# Fitting a nanobody to a helix of mixed chemistry

How do you grip a surface where greasy side chains sit right beside charges of both signs? The hydrocarbon favors burial, while each charge needs either water or a suitable partner. That is the problem posed by a largely helical site on our target, a bacterial DUF1905 domain-containing protein.

Here is the target: MVFTFTAPLWLWNGKGAWHFVTLPQDESSIIRMAVPRRGWGSVRVKARVGEAVWSTSIFPDSKAGAYLLPVKAEIRNAEGLAVGEPVTVTLSLDL

And here is our starting nanobody: QVQLVESGGGMVQPGGSLRLSCAASGFFPFQKSTSWVRRAPGKGPEWVSSIISDRATRLYADSVKGRFTISRDNAKNTLYLQMNSLKPEDTALYYCAKHTSRKRHRKIDWGQGTQVTVSS

This is the structural model for those sequences.
């Protein structure tokens, strides 16, 4: 499964200064349906933003009804991403 | 509640083709995301393909990419799966699913399935 979306980068108001983008609800619903229950909600992905490519996991967020993609500092610095900025992400999932 | 009825399954030889249809009856057209899922004998469900309704984006599992084509006719409330270059590994009961997404409630409506058998 490969798709592209645009979402704002946001800062988690908890410890660790986590930065996320929220996946669209439609793609999240399809991913949740396709993931085996043993996955405990996290799904391995390959992500691309601009020229940066990295492997990570997406996590379900029941409040958002969607998956969250963490965007680590290395990627934010390389691509010049700021909180509140719309970010275009391409995700690849092996479902 | 929507009722989904799959059809077009059957027996084919390896390399053959089939076109599956999923007709929605009742009150709700395919305005939301819709999917094909298959269940092989003795296995759990496996996602095959989806259409994202608001962007017309089409998604495929790696195992079927390039061989299967999902399409939808909203005027006929019908979802299709064109399956080409069929393999024995494609043998399964094929279901269509309609996604209903709400902030507090998630529901998937399933059909009864149509059998596809690919035998050498």
């Amino acid at each position: 499964m490969v798709f592209t979306f645009t979402a704002p980068l946001w800062l988690w108001n908890g410890k660790g200064a986590w930065h996320f983008v929220t996946l669209p609800q439609d793609e999240s619903s399809i991913i949740r349906m396709a993931v085996p229950r043993r996955g405990w909600g996290s799904v391995r992905v390959k992500a691309r933003v601009g020229e940066a490519v990295w492997s990570t996991s997406i996590f379900p967020d029941s409040k958002a009804g969607a998956y969250l993609l963490p965007v680590k500092a290395e990627i934010r610095n390389a691509e010049g991403l700021a909180v509140g900025e719309p970010v275009t992400v391409t995700l690849s999932l092996d479902l | 509640q929507v009722q989904l009825v799959e059809s077009g399954g059957g027996m084919v030889q390896p390399g053959g083709s089939l076109r599956l249809s999923c007709a929605a009856s009742g009150f709700f057209p395919f305005q939301k995301s819709t999917s094909w899922v298959r269940r092989a004998p003795g296995k759990g469900p496996e996602w095959v393909s989806s259409i994202i309704s608001d962007r017309a984006t089409r998604l495929y599992a790696d195992s079927v990419k390039g061989r299967f084509t999902i399409s939808r006719d909203n005027a006929k409330n019908t979802l299709y799966l064109q399956m080409n270059s069929l393999k024995p590994e494609d043998t399964a009961l094929y279901y269509c699913a309609k996604h209903t997404s709400r902030k507090r409630h998630r529901k998937i409506d399933w059909g009864q399935g149509t059998q596809v058998t690919v035998s050498s």

Every verdict on binding comes from assessing predicted structures, so both structures and outcomes are computed rather than measured. Numbering runs sequentially along each chain, with no antibody scheme. At each step we make swaps in the template, the best design so far, and compare the result with it. CDR1, CDR2 and CDR3 are the nanobody's variable loops.

## CDR2 and CDR3 along the helix

We begin with L59W+R106H. Binder Leu59, in CDR2, rests against target Met1. Binder Arg106, in CDR3, touches target Gly65 and the like-charged Arg32. The prediction for this pair: probably a far worse binder. The model cannot place the variant with confidence, so we have no new contacts to read. Tryptophan may be too bulky beside Met1, but either swap could be responsible.

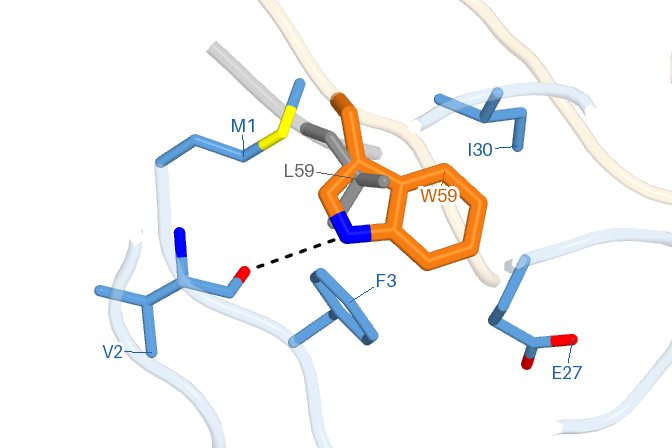
L59W is shown near target Met1, Phe3 and Ile30, with the old side chain gray, the new one orange and target residues blue. Throughout, dashed lines are the polar contacts of just the one model drawn; the description keeps to bonds found in a majority of the models.

Next comes R55L+H99D. Binder Arg55 forms a salt bridge with target Glu27, while binder His99 hydrogen-bonds to target Ser29 and leans on Ile30 and Met33. Predicted affinity stands far below the template's, and no reliable complex emerges. Leucine cannot form a salt bridge, and aspartate would bring a charge up to hydrophobic residues; both may cost something.

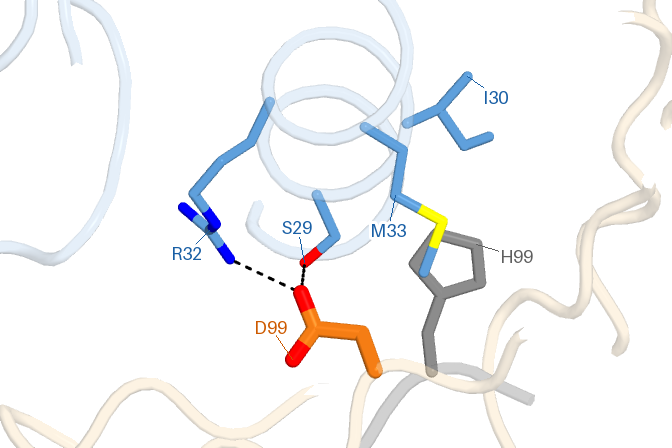
H99D is shown with target Ser29, Ile30, Arg32 and Met33.

R55E+H99E replaces those same partners of target Glu27 and Ser29 with glutamates. Should it be adopted, we expect the target to be held more weakly. The binding geometry is again uncertain, though added negative charge plausibly sits badly near the target's acidic Asp26 and Glu27.

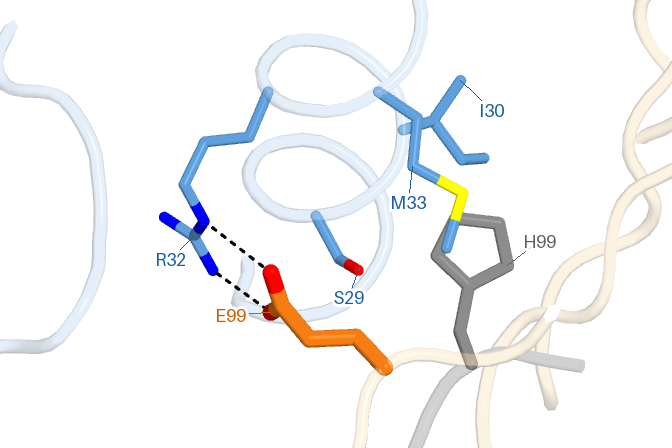
H99E is shown with target Ser29, Ile30, Arg32 and Met33.

Now consider I52Y+R106T. Binder Ile52 lies across target Asp26, Glu27 and Ile30, and Arg106 is our neighbor of target Arg32. With these swaps, the nanobody is predicted to bind much less strongly. It finds no convincing placement, perhaps because a tyrosine ring needs more room than isoleucine leaves.

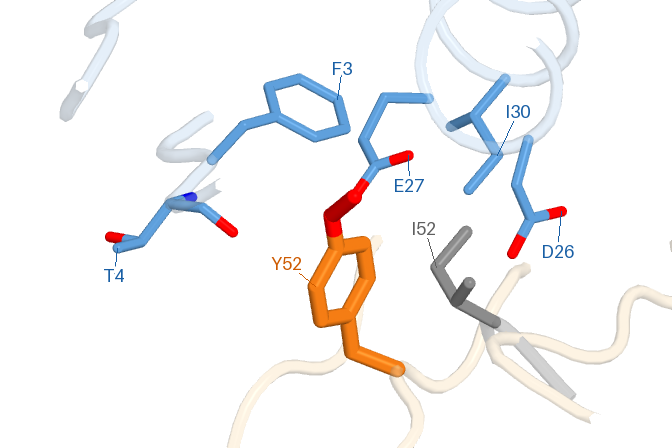
I52Y appears beside target Phe3, Asp26, Glu27 and Ile30.

## CDR1 and its neighbors near target Ile30 and Met33

S33M+I52S changes that same isoleucine along with binder Ser33, which only grazes target Asp26 and Ile30. The computed verdict: probably a much poorer binder. Without a trustworthy structure, we can only suspect that serine at 52 gives up useful hydrophobic cover.

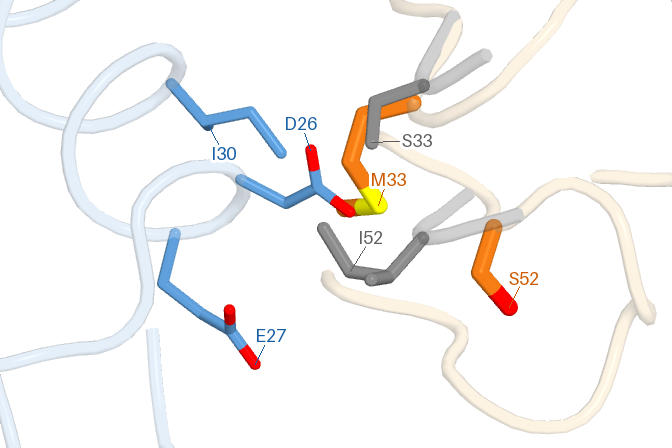
S33M+I52S is laid onto the template's pose, beside target Asp26, Glu27 and Ile30.

In S35R+L59D, both old residues touch target methionines: binder Ser35 meets Met33, and Leu59 meets Met1. Modelled affinity falls far below that of the template. The contacts are unresolved, but each swap would put a charge against a greasy side chain, which offers little in return for displaced water.

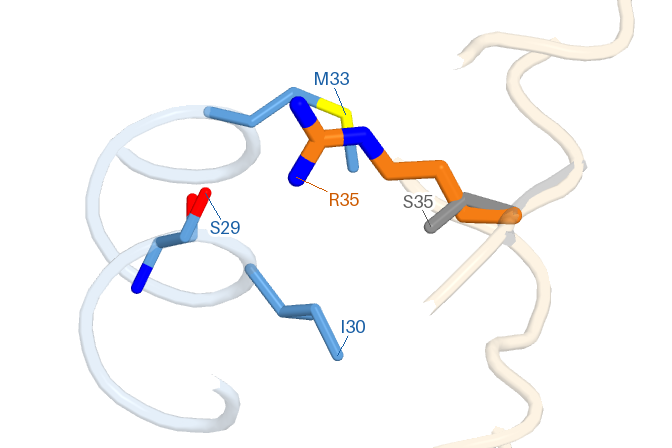
S35R is laid onto the template's pose, beside target Ser29, Ile30 and Met33.

What about I52R+R106K? It replaces the isoleucine over target Asp26, Glu27 and Ile30, and the arginine beside target Arg32. Should we adopt it, the predicted hold is far weaker, with no dependable pose. You might expect the acids to welcome arginine at 52, but its length and charge may be hard to accommodate against Ile30.

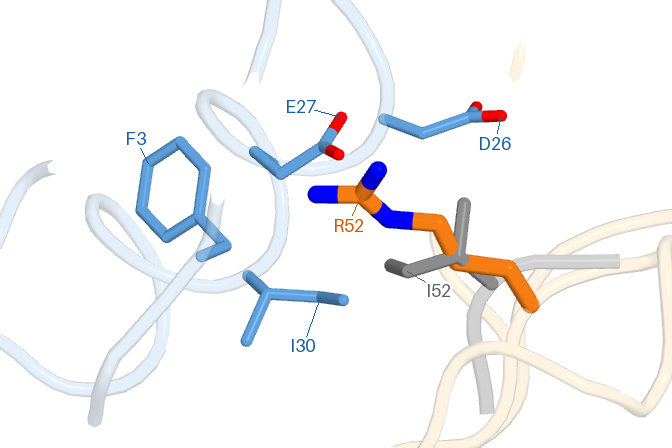
I52R is laid onto the template's pose, near target Phe3, Asp26, Glu27 and Ile30.

## Around the target's acidic pair

R55H+A97V changes the binder's salt-bridge partner for target Glu27, plus binder Ala97, which just brushes target Met33. So edited, the nanobody is predicted to bind about as strongly, and the template stays. His55 makes no steady contact, Val97 settles against Met33, and binder Ser53 gains hydrogen bonds to target Asp26. The gains may offset the lost bridge, or the bridge may be worth little.

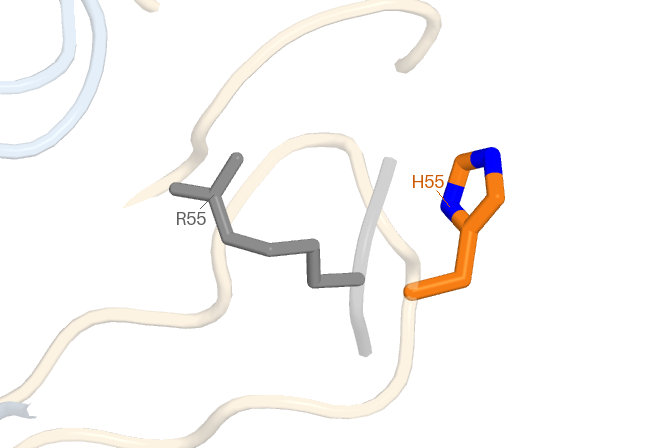
R55H is shown with the old binder laid onto the new pose and no target residue close enough to draw.

Take I52V+S101R, which trims the isoleucine spanning target Asp26, Glu27 and Ile30 and replaces binder Ser101, which has no steady partner. The prediction: probably a worse binder. Val52 retains only Glu27, and binder Arg55 loses its salt bridge. Meanwhile, binder Arg101 and Ser53 hydrogen-bond to target Gln25 and Asp26 respectively, and binder Leu59 reaches Ile30. Those additions apparently fail to repay the losses.

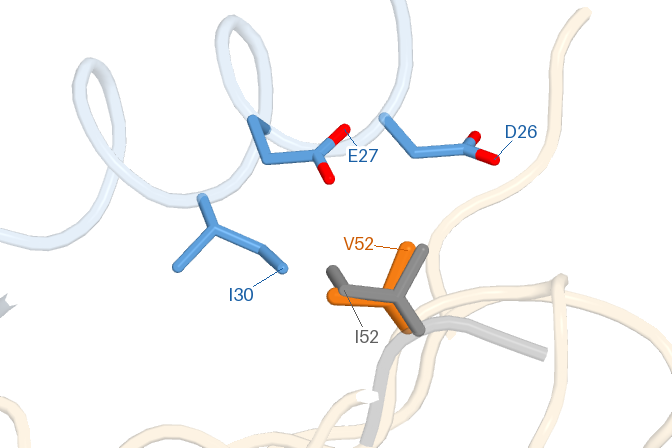
I52V is shown with target Asp26, Glu27 and Ile30.

S33M+K103R alters glancing contacts: binder Ser33 with target Asp26 and Ile30, and binder Lys103 with target Ser62. Computed affinity comes out below the template's. The new methionine lies against Asp26 and Ile30, but binder His99 loses touch with Ile30, and Arg103 finds no lasting partner. Methionine may crowd its neighbors, though the contacts don't settle the cause.

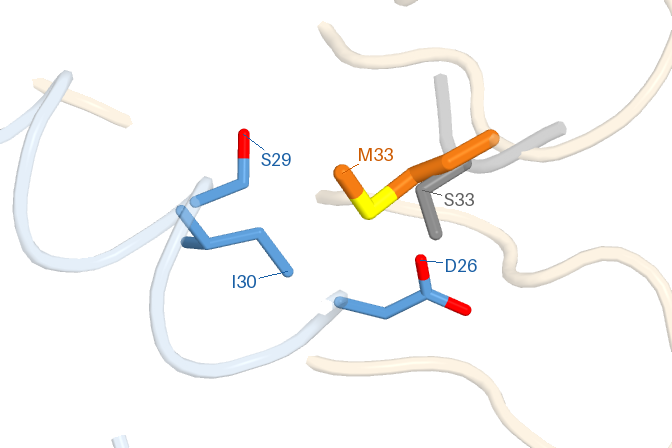
S33M is shown with target Asp26, Ser29 and Ile30.

## The loops around target Ser29 and Arg32

We move to L59D+R106S, replacing the leucine on target Met1 and the arginine on target Arg32 and Gly65. Should this pair go in, the target is expected to be held far more weakly. The model offers no firm arrangement. Serine removes a like-charge pairing, but any relief may be outweighed by placing aspartate against Met1.

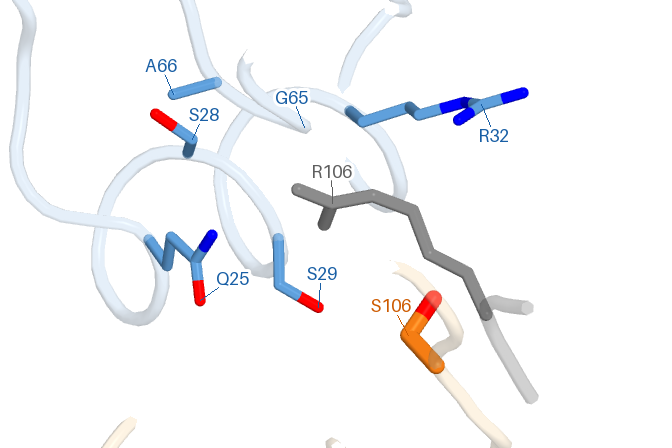
R106S is laid onto the template's pose, near target Ser29, Arg32 and Gly65.

R55N+H99V revisits the binder's bridge to target Glu27 and its histidine against target Ser29, Ile30 and Met33. If we make these swaps, predicted binding is much less strong, and the placement is unreliable. Valine's side chain cannot hydrogen-bond and asparagine has no charge, so giving up both polar interactions may be too much.

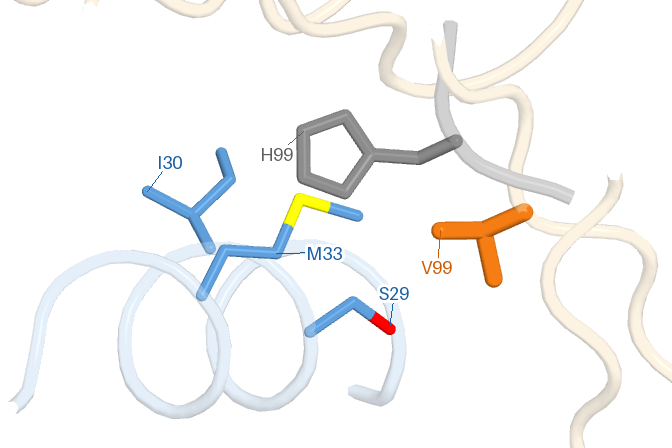
H99V appears beside target Ser29, Ile30 and Met33.

Now R55H+R106D replaces the binder arginines facing target Glu27 and Arg32. The computed verdict: probably a better binder, and it becomes the template. Asp106 forms a salt bridge with Arg32 and a hydrogen bond to target Ser29. His55 again has no steady contact, while binder Ser53 bonds to target Asp26. Turning repulsion into attraction is the likely explanation, since R55H was about neutral alongside A97V, although neither swap is tested alone.

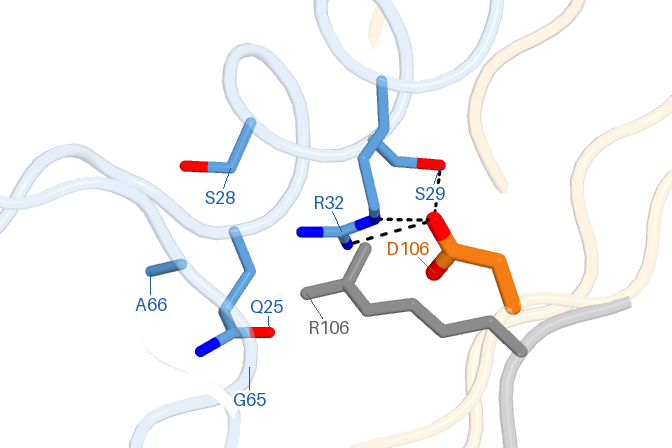
R106D is shown near target Gln25, Ser29, Arg32 and Gly65.

## CDR3 and the middle of the helix

On this template, carrying His55 and Asp106, we try R104I+I108W. Binder Arg104 touches target Lys63 and hydrogen-bonds to its backbone; binder Ile108 touches target Met33. Predicted affinity stands above the template's, so both swaps are carried forward. Trp108 spreads across target Ser29, Ile30 and Met33, while Ile104 merely skims target Ser62. Binder His99 gives up its hydrogen bond and its contacts with Ile30 and Met33. The broad indole ring seems to take over that patch, and may cover it better.

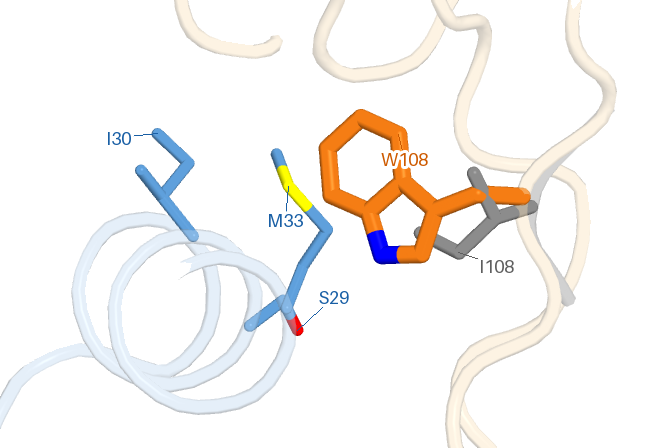
I108W is shown with target Ser29, Ile30 and Met33.

H99Q+W108Q puts glutamine in place of both that tryptophan and the histidine, which now rests only on target Ser29. Should it be adopted, the modelled grip is far weaker. Gln108 keeps only target Met33, Gln99 hardly reaches Ser29, and binder Asp106 loses its links to Ser29 and Arg32, although binder Ile104 now meets Arg32. The rings may therefore both cover the helix and help position the aspartate.

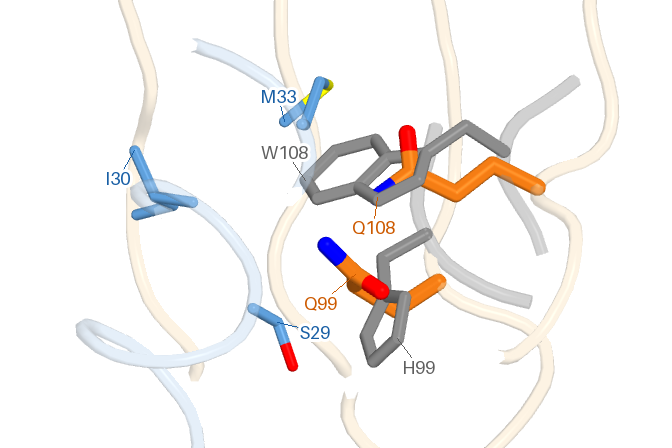
H99Q+W108Q is shown with target Ser29, Ile30 and Met33.

## The binder's contacts with target Asp26

In the current template, binder Ser33 hydrogen-bonds to target Asp26, and binder Arg102 forms a salt bridge with it. If we introduce S33L+R102S, the nanobody is predicted to bind about as strongly, and we keep the template. Leu33 covers Asp26 and Ile30, while binder Ile52 and Lys103 pick up target Glu27 and Gln25 respectively. Against that, Ser102 has no steady partner, binder Ser53 loses its bonds to Asp26, and Trp108 slips off Ile30. It looks like an even trade of polar contacts for packing.

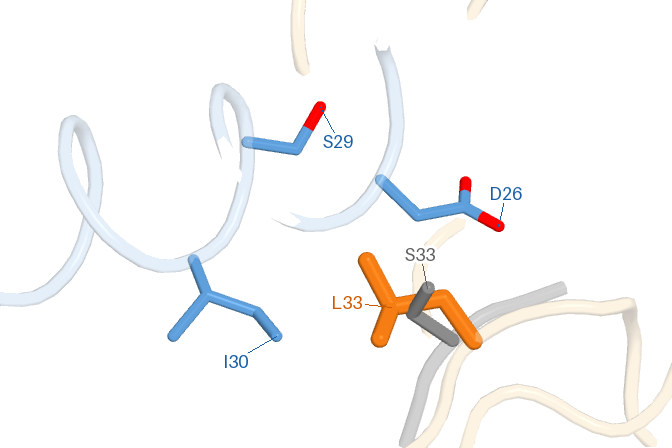
S33L is shown with target Asp26, Ser29 and Ile30.

S53F+D106Y brings in aromatic rings where binder Ser53 bonds to target Asp26 and binder Asp106 engages target Ser29 and Arg32. The prediction: probably a far worse binder. Phe53 makes no stable contact, and Tyr106 lies against Arg32 without a charge to pair with it. Binder His99 and Trp108 gain hydrogen bonds to Ser29, apparently too little compensation.

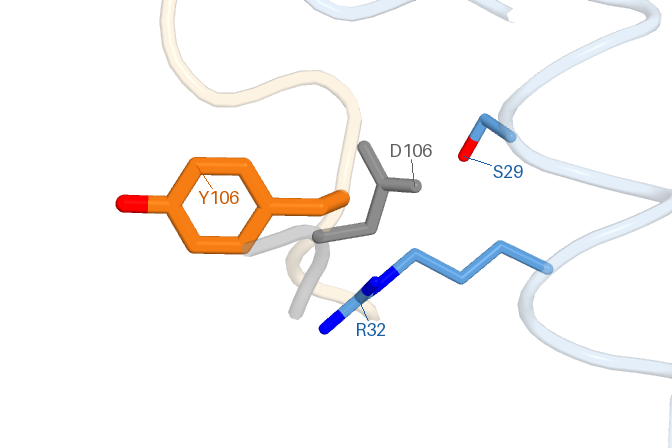
D106Y appears beside target Ser29 and Arg32.

L59H+R102S changes the leucine on target Met1 and the arginine paired with target Asp26. Computed affinity lies far below the template's, with no well-defined complex. Because R102S was tolerated alongside S33L, suspicion falls on the more polar histidine at 59, though Leu33 may have masked a cost there.

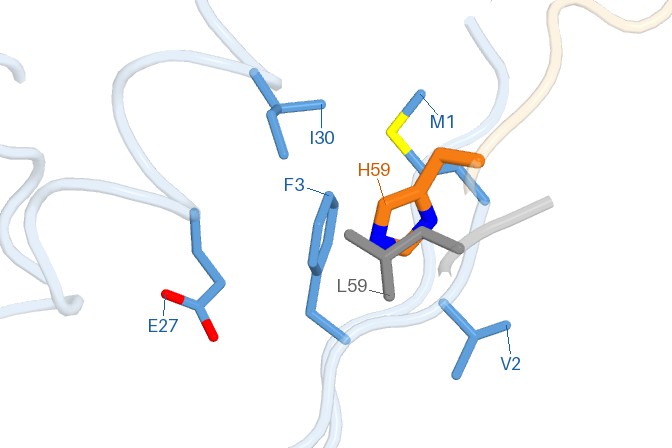
L59H is shown near target Met1, Phe3, Glu27 and Ile30.

Consider S33L+H55R. Binder Ser33 hydrogen-bonds to target Asp26, and binder His55 has no regular partner. Should we adopt the pair, the target is predicted to be held more tightly, so this becomes the template. Leu33 rests on Asp26 and Ile30, Arg55 bridges to target Glu27 again, binder Ile52 also touches Glu27, and binder Lys32 gains a salt bridge with Asp26. The price is that binder Ser53 loses its hydrogen bonds and binder Asp54 comes near the like-charged Asp26. Added packing and charge pairing, this time with Arg102 retained, plausibly outweigh that.

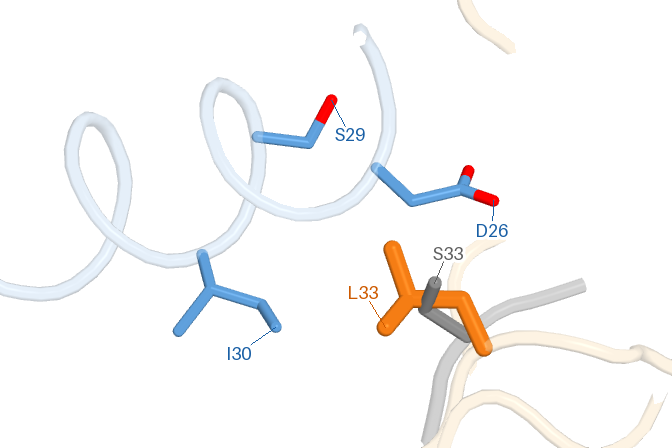
S33L appears beside target Asp26, Ser29 and Ile30.

## The whole interface

That variant is the best of the series, and its predicted binding is far better than that of the start. With position 55 back to arginine, the net change is S33L+R104I+R106D+I108W.

Here is its sequence: QVQLVESGGGMVQPGGSLRLSCAASGFFPFQKLTSWVRRAPGKGPEWVSSIISDRATRLYADSVKGRFTISRDNAKNTLYLQMNSLKPEDTALYYCAKHTSRKIHDKWDWGQGTQVTVSS

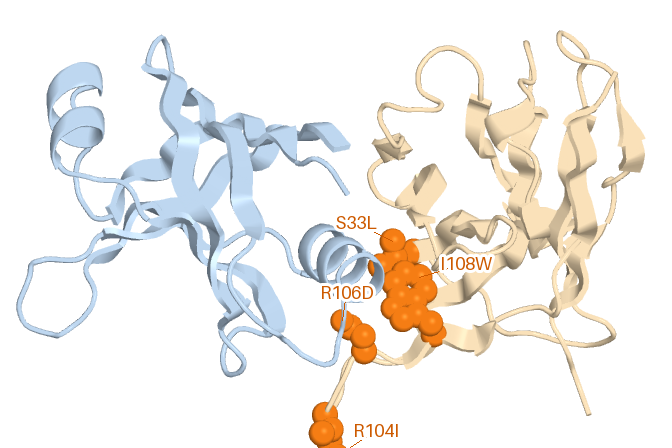
The whole final complex is shown with the target pale blue, the binder pale orange and the side chains that differ from the start as orange spheres.

So what does this target want? The swaps come in pairs, so our reading of each position is an inference. First, the predictions favor hydrophobic cover over target Met1, Ile30 and Met33. Binder Leu33 and Ile52 lie on Ile30, Leu59 on Met1, and the broad Trp108 on Ser29 and Met33. The binder's framework residues Val37, Trp47 and Trp110 complete that surface, though they are never varied.

Second, the predictions favor complementary charges around that patch: a short acid at binder position 106 for target Arg32 and Ser29, and basic side chains at binder positions 32, 55 and 102 for target Asp26 and Glu27. The bridges from 55 and 102 appear negotiable when other contacts compensate.

Finally, they disfavor variants that shrink or enlarge binder Ile52, put a polar or bulky residue at 59, bring arginine to 35 or an acid to 99, or give up Asp106 or Trp108 once these are in place. What fares best in these models is snug nonpolar contact on the greasy face of the helix, with opposite charges meeting at its edges.